# Mutations in a minibinder against a Thermococcaceae nucleotidyl transferase domain protein

The target was a polymerase nucleotidyl transferase domain-containing protein from Thermococcaceae, or possibly one domain of it.

Target sequence: MSFKQLKELVDRIVKYLNGDVTVILFGSYARGDYNRTSDFDIVVISDRLDGNPLERTKPLYALNEDFLPVDIIAYTREEFLKALENLSPTALDAISYGKVLYDDGFYKIAREKFEELKRKGLRKGKYWMIRGY

Starting binder sequence: GLSPEEKRVVKRILKYVRTAIARAKVGGLDNALEKLLKKLRELKAPSSEEFKKIAIKLIKEMEEKSNLTPRQKKIVKKLIEKIEEI

Co-folded model of the target and the binder:
Amino acid sequence: MSFKQLKELVDRIVKYLNGDVTVILFGSYARGDYNRTSDFDIVVISDRLDGNPLERTKPLYALNEDFLPVDIIAYTREEFLKALENLSPTALDAISYGKVLYDDGFYKIAREKFEELKRKGLRKGKYWMIRGY
Amino acid sequence: GLSPEEKRVVKRILKYVRTAIARAKVGGLDNALEKLLKKLRELKAPSSEEFKKIAIKLIKEMEEKSNLTPRQKKIVKKLIEKIEEI
Repeated sequence: MSFKQLKELVDRIVKYLNGDVTVILFGSYARGDYNRTSDFDIVVISDRLDGNPLERTKPLYALNEDFLPVDIIAYTREEFLKALENLSPTALDAISYGKVLYDDGFYKIAREKFEELKRKGLRKGKYWMIRGY
Repeated sequence: GLSPEEKRVVKRILKYVRTAIARAKVGGLDNALEKLLKKLRELKAPSSEEFKKIAIKLIKEMEEKSNLTPRQKKIVKKLIEKIEEI
């Protein structure tokens, strides 16, 4: 039932943000290599989020009525694009192999930025890096 | 020291407490749970099972000493249930 609870949480987040949000599952549940102690990992991208990173996630965690074991990382749209440019492992993992749970249209923009970085030599071995000149 | 699996159990317990803090919002329960979270972060237990037992004991003691509304009692009850399921 954990995936059902994740869908319910995402539905609440989407409603809270009036649909102005993109939610991406990443980590072990997105890769399929999770176990009983694995947490869900989601990024939540919305310009309706304000405050510092800690303050903006509190209302999202308050929607977790079933105590789903989840890590929520919240970005504005600009912050997410900058995180990609700065080779954030979280942002890059989410965009590269993540599963889109809800999209307000931002995913295409973020994906185009990711493809641009790949053309500049971005690759993943054990970790993300840009190789070449 | 704790095994990698035991560390994940401890991390999950701490996440559940943080979820309860967020759900509590106001009314003093959030402050009581914050104090409890700080104590749990400093706790040195010989195993994740002992950590779990101590966490449940501390939560129940906090509940007994608090004048909780019915809604707040439901949050605490759910928190304890989720920790017990680990």

All structures and binding outcomes described here were predicted by computation, not measured.

(1) The variant R23M/S66G/Q72M scored below the starting sequence. Binder R23, in helix 1, had rested against target A62, E65 and F67, whereas S66 (loop) and Q72 (helix 4) had no stable target contacts. The variant could not be placed reliably on the target. Loss of the arginine was a plausible cause, though it was not tested alone.

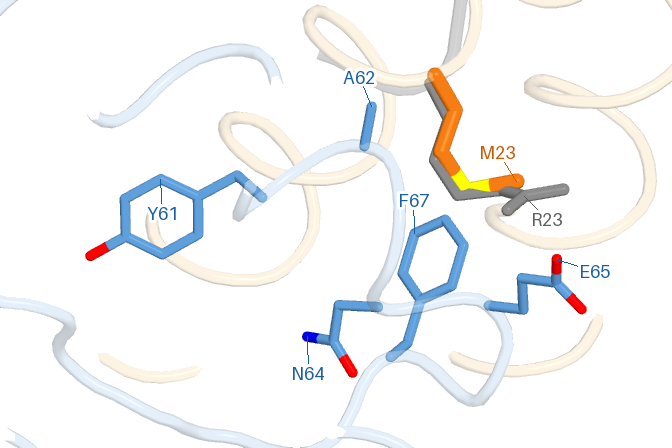
R23M near target Y61, A62, E65 and F67, with the old side chain in gray, the new one in orange and target residues in blue. Here and below, any dashes link polar atoms that lie close in one sampled model; some don't hold up in repeat predictions, and the text doesn't count them.

(2) E5T, R8Q and A20L, all in helix 1, were together computed to be unfavorable. Binder R8 had hydrogen-bonded to target T37, which E5 grazed, and A20 had lain against target F67. No clear binding mode emerged, perhaps because glutamine has a shorter reach or because leucine crowded the ring.

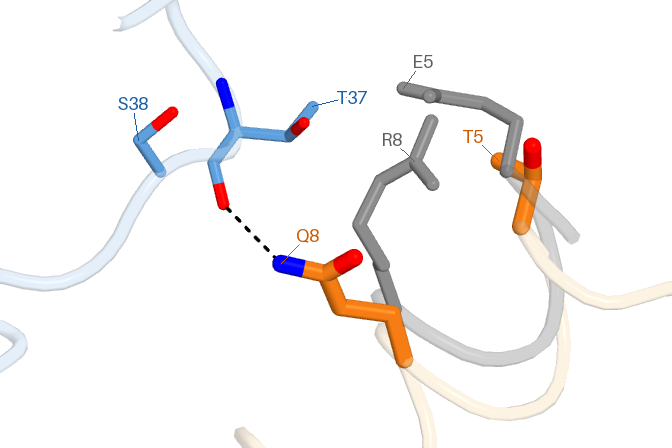
R8Q and E5T beside target T37 and S38.

(3) The helix 2 mutations L29D, D30E and E42K scored far below the parent sequence. None of the original residues had consistently touched the target, so contacts did not explain the lack of a reliable complex. Replacing leucine with a charged residue may have destabilized the binder's fold.

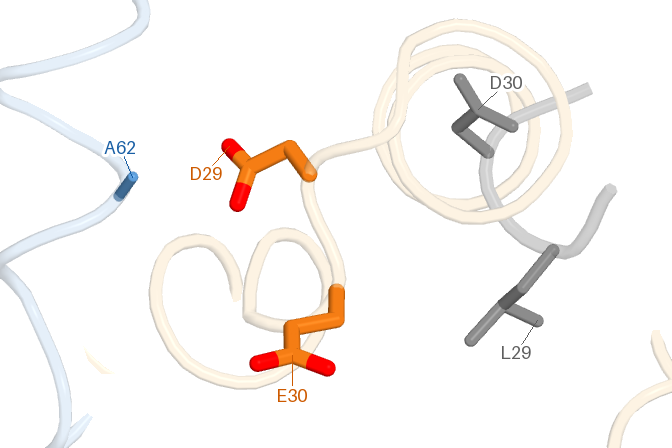
L29D and D30E near target A62, superimposed on the parent's pose.

(4) Combining R23M with K60E and Q72M was computed to be unfavorable. Binder K60 (helix 3) and Q72 had no persistent target partners, and the variant's placement was uncertain. As in variant 1, suspicion fell on the loss of R23 from its site on target A62, E65 and F67.

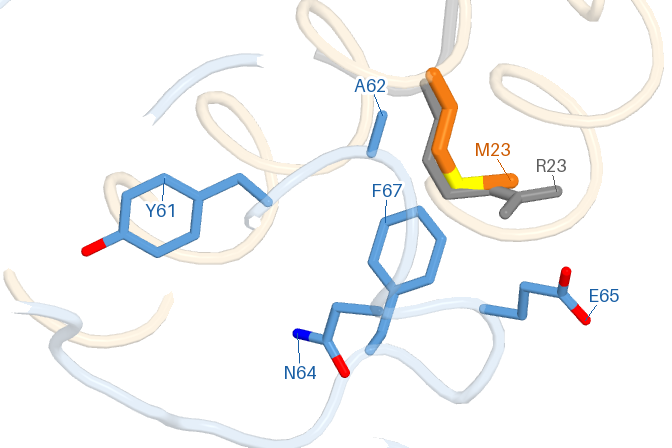
R23M with target A62, N64, E65 and F67.

(5) K11R, K15N and N31K scored above the parent sequence and were carried forward. In helix 1, K15 had formed salt bridges with target D39 and D71. N15 only brushed that region, but R11 paired with D71, where K11 had made no steady contact. Arginine's reach may have let it take over part of the charge pairing. Binder V9 also gained packing on target T37, and R18 gained hydrogen bonds to target T57 and Y61. Position 31, in helix 2, remained unengaged.

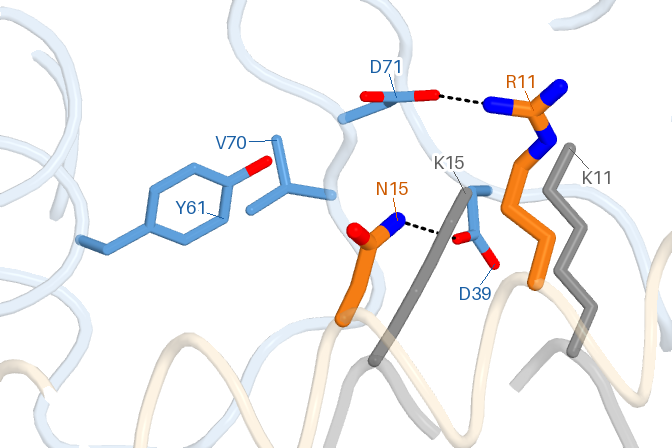
K15N and K11R with target D39, Y61, V70 and D71.

(6) The set K25E/A45L/I86Q was computed to be favorable and became part of the parent sequence. K25, in helix 1, had skimmed target K58, while E25 and the loop positions 45 and 86 made no stable contacts. Elsewhere, binder N15 settled against target V70 and D71, and T19 gained a hydrogen bond to target N64. The R18 hydrogen bonds were lost, as was a salt bridge from binder E34 to target K58. Relief of repulsion near K58 was possible, but the contacts gave no clear explanation.

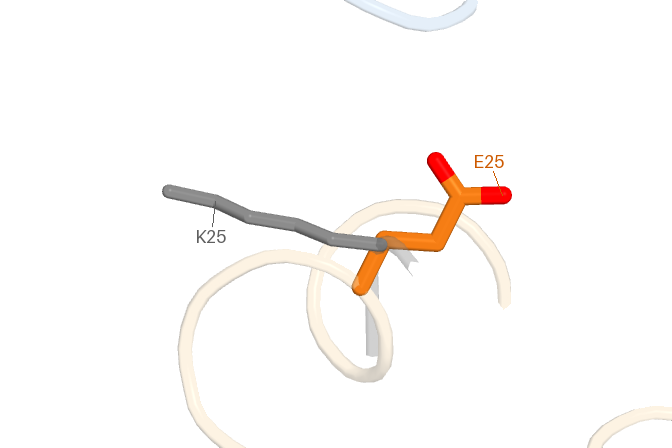
K25E, with no target residue near enough to be drawn.

(7) With T19R, R23F and K35E, the binder scored far below the parent sequence. T19 had hydrogen-bonded to target N64, R23 to the backbone of target A62, and K35 (helix 2) to that of target E65. Each had also leaned on target F67. No dependable complex was predicted, suggesting that the surface around this ring could not absorb the combined changes.

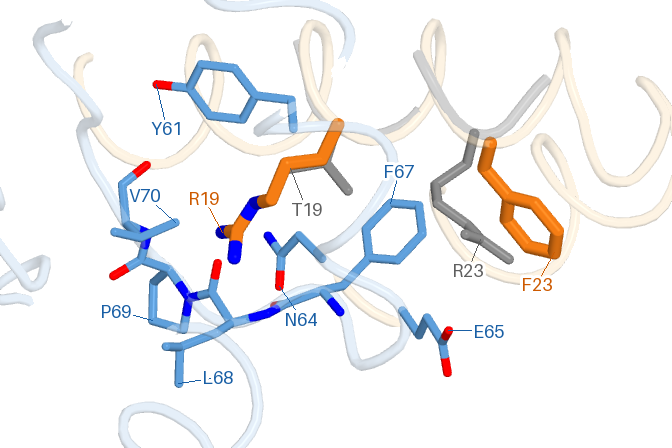
T19R and R23F overlaid on the parent's pose, near target N64, E65 and F67.

(8) R18F, R23M and K39Q were computed to be strongly unfavorable. Binder R18 had packed against target Y61, while R23 and the helix 2 residue K39 had touched target F67. The variant's orientation was unresolved. Each mutation removed a positive charge, which may have mattered against this largely acidic site.

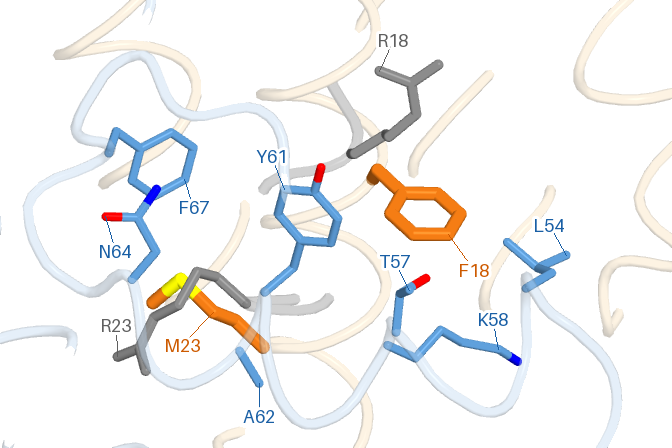
R23M and R18F with target T57, Y61, A62 and F67.

(9) The helix 1 variant V9H/R12I/N15F scored far below the parent sequence. R12 had formed a salt bridge with target D39 and hydrogen bonds to the target backbone at R36 and S38. N15 had hydrogen-bonded to target D39, Y61 and the V70 backbone, and V9 had touched target T37. Isoleucine and phenylalanine side chains cannot make such polar contacts, and the ring may also have been too large. No trustworthy pose was available to distinguish these effects.

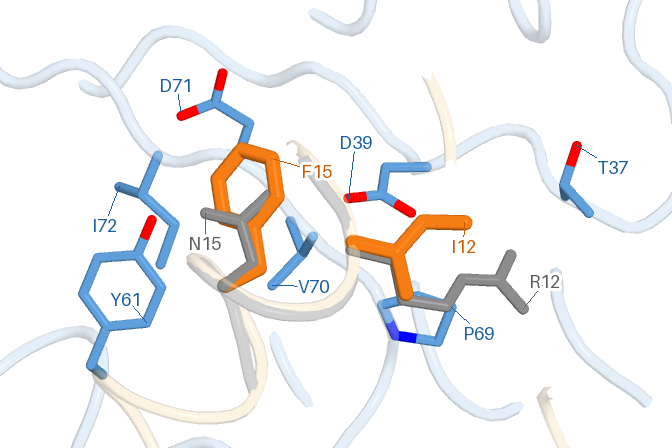
N15F and R12I on the parent's pose, beside target T37, D39, Y61 and D71.

(10) Introducing N15Y, A22V and A32L was computed to be highly unfavorable. Binder N15 had sat among target D39, Y61, V70 and D71, A22 against target Y61 and A62, and A32 (helix 2) at the edge of target F67. Every replacement added bulk, so crowding could explain why no convincing complex was found.

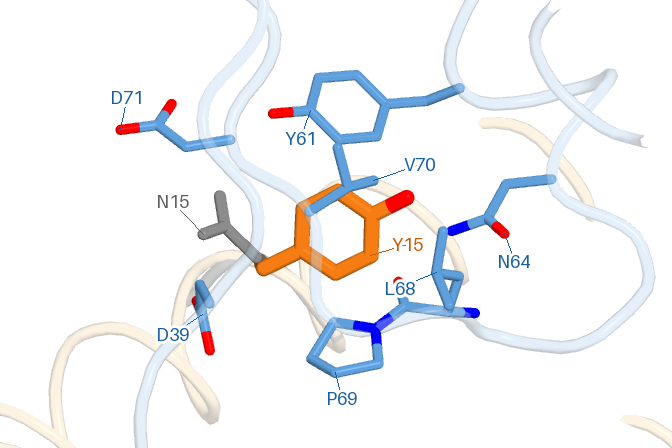
N15Y superimposed on the parent's pose, among target D39, Y61, V70 and D71.

(11) R12S, R23N and L36D together scored far below the parent sequence, with no well-defined binding mode. The shorter side chains probably could not reach the arginines' partners, including target D39 for R12 and the target A62 backbone for R23. L36D also put a charge in helix 2, where leucine had lightly touched target F67.

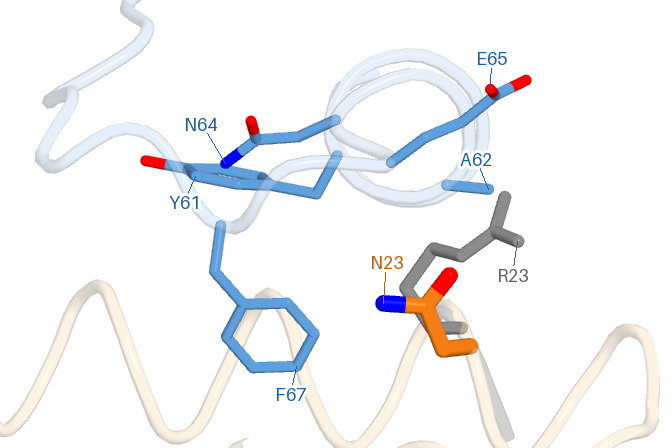
R23N laid onto the parent's pose, near target A62, E65 and F67.

(12) K39Q, E63A and S66G scored about level with the parent sequence and were not retained. Binder Q39 lay against target F67 as the lysine had, suggesting that this contact needed no charge. Positions 63 (helix 3) and 66 stayed unengaged. K39Q and S66G thus seemed less likely to explain variants 8 and 1, respectively.

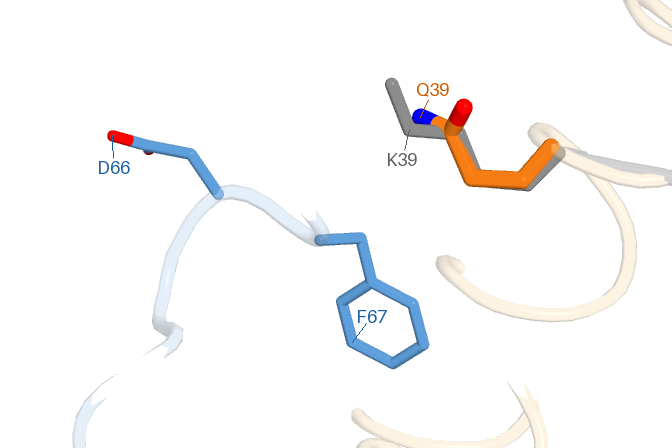
K39Q beside target D66 and F67.

(13) The combination R23D/K39F/N67H was computed to be strongly unfavorable, and its position on the target was uncertain. Aspartate lacks the length with which R23 had spanned target A62, E65 and F67, and it may have repelled E65. Effects from replacing binder K39, which had touched target F67, or the loop residue N67, which had grazed target K58, could not be excluded.

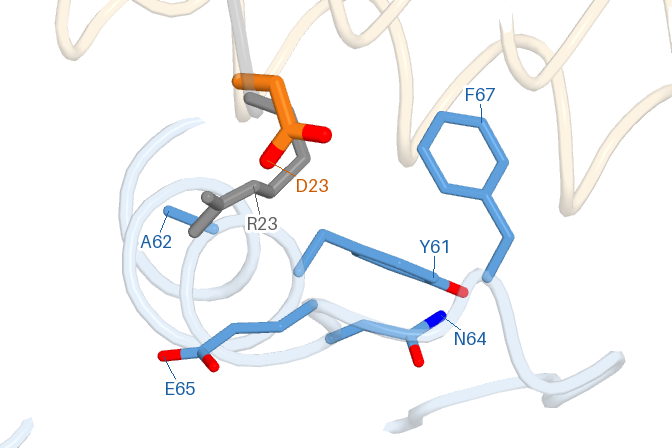
R23D overlaid on the parent's pose, with target A62, E65 and F67.

(14) A variant carrying E5D, R8K and A22V scored far below the parent sequence. At target T37, D5 lost the glutamate's contact, and K8 kept the arginine's packing without its hydrogen bond. V22 touched target K58 and A62 instead of Y61 and A62. Although binder K35 gained contact with target D66, N15 lost its hydrogen bond to target D39 and its packing on V70 and D71. The branched valine may have displaced helix 1, but its effect was not isolated.

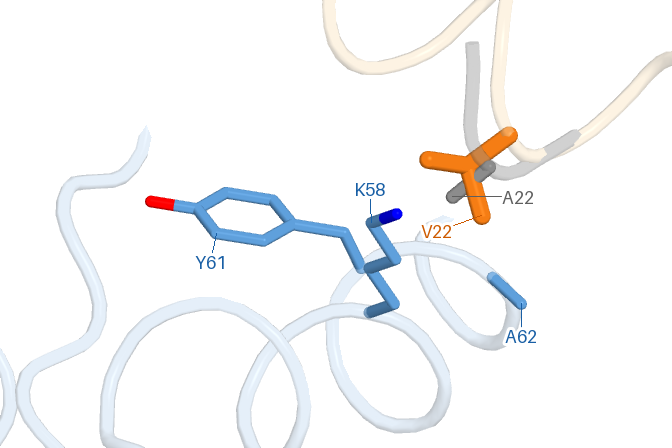
A22V with target K58, Y61 and A62.

(15) R12P, R18E and L36I were computed to be highly unfavorable and gave no reliable pose. Proline removed the side chain that had engaged target D39 and the adjacent loop, and probably distorted helix 1. R18E reversed a charge beside target Y61, while L36I altered a marginal contact with target F67.

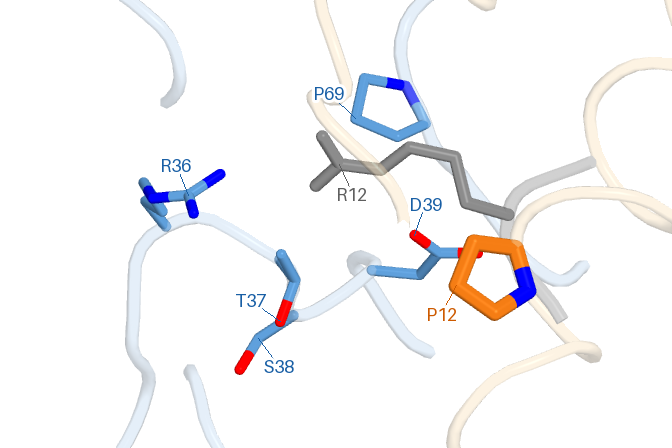
R12P on the parent's pose, near target R36, T37, S38 and D39.

(16) N15I, K35M and E84R scored above the parent sequence and were kept. I15 traded the asparagine's hydrogen bonds for packing across target D39, P69, V70 and D71. M35 stayed against target F67 without the lysine's hydrogen bond, and position 84 (helix 4) remained unengaged. Binder R11 gained a salt bridge to target D39, K65 met target L54, and N67 formed a backbone hydrogen bond with target K58. R12 lost its bond to target R36 and its packing on T37. Nonpolar side chains may have suited the surfaces around target P69 and F67, though no single mutation could be credited.

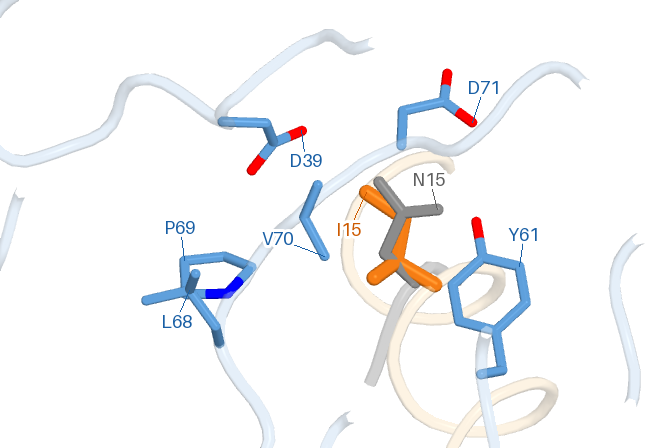
N15I among target D39, P69, V70 and D71.

Variant 16 was the best design overall and scored far above the starting sequence, with a confidently predicted interface. Relative to the start, it carried K11R, K15I, K25E, N31K, K35M, A45L, E84R and I86Q.

Final binder sequence: GLSPEEKRVVRRILIYVRTAIARAEVGGLDKALEMLLKKLRELKLPSSEEFKKIAIKLIKEMEEKSNLTPRQKKIVKKLIEKIREQ

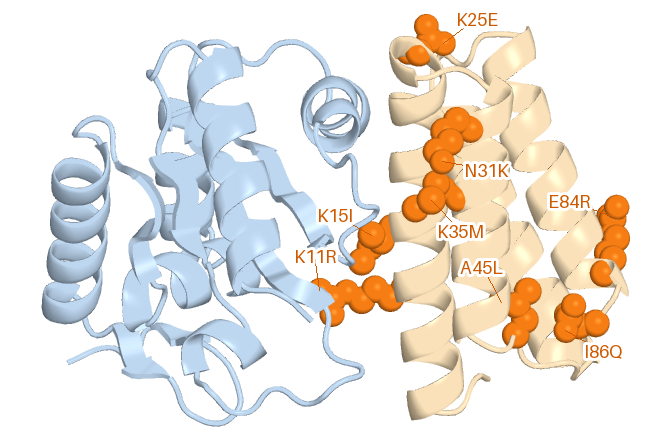
The final complex, with the target in pale blue, the binder in pale orange and side chains that differ from the start as orange spheres.

The predictions favored an interface carried mainly by helix 1, although each preference was inferred from grouped mutations. Arginines at binder positions 11 and 12 complemented the acidic patch of target D39, D41 and D71, with R12 also bonding to the neighboring loop backbone. Position 15 suited a medium-sized side chain, with isoleucine in the best design. Target F67 was surrounded by binder T19, A20, R23, M35 and K39, where glutamine also appeared acceptable at 39. Binder R18 and a small A22 lay against target Y61, and R8 against target T37. The predictions argued against replacing R12 or R23, since every such variant scored lower and lacked a reliable pose. They also disfavored combinations that put aromatic rings at position 15, added bulk at 20 or 22, or substituted aspartate for the helix 2 leucines at 29 or 36.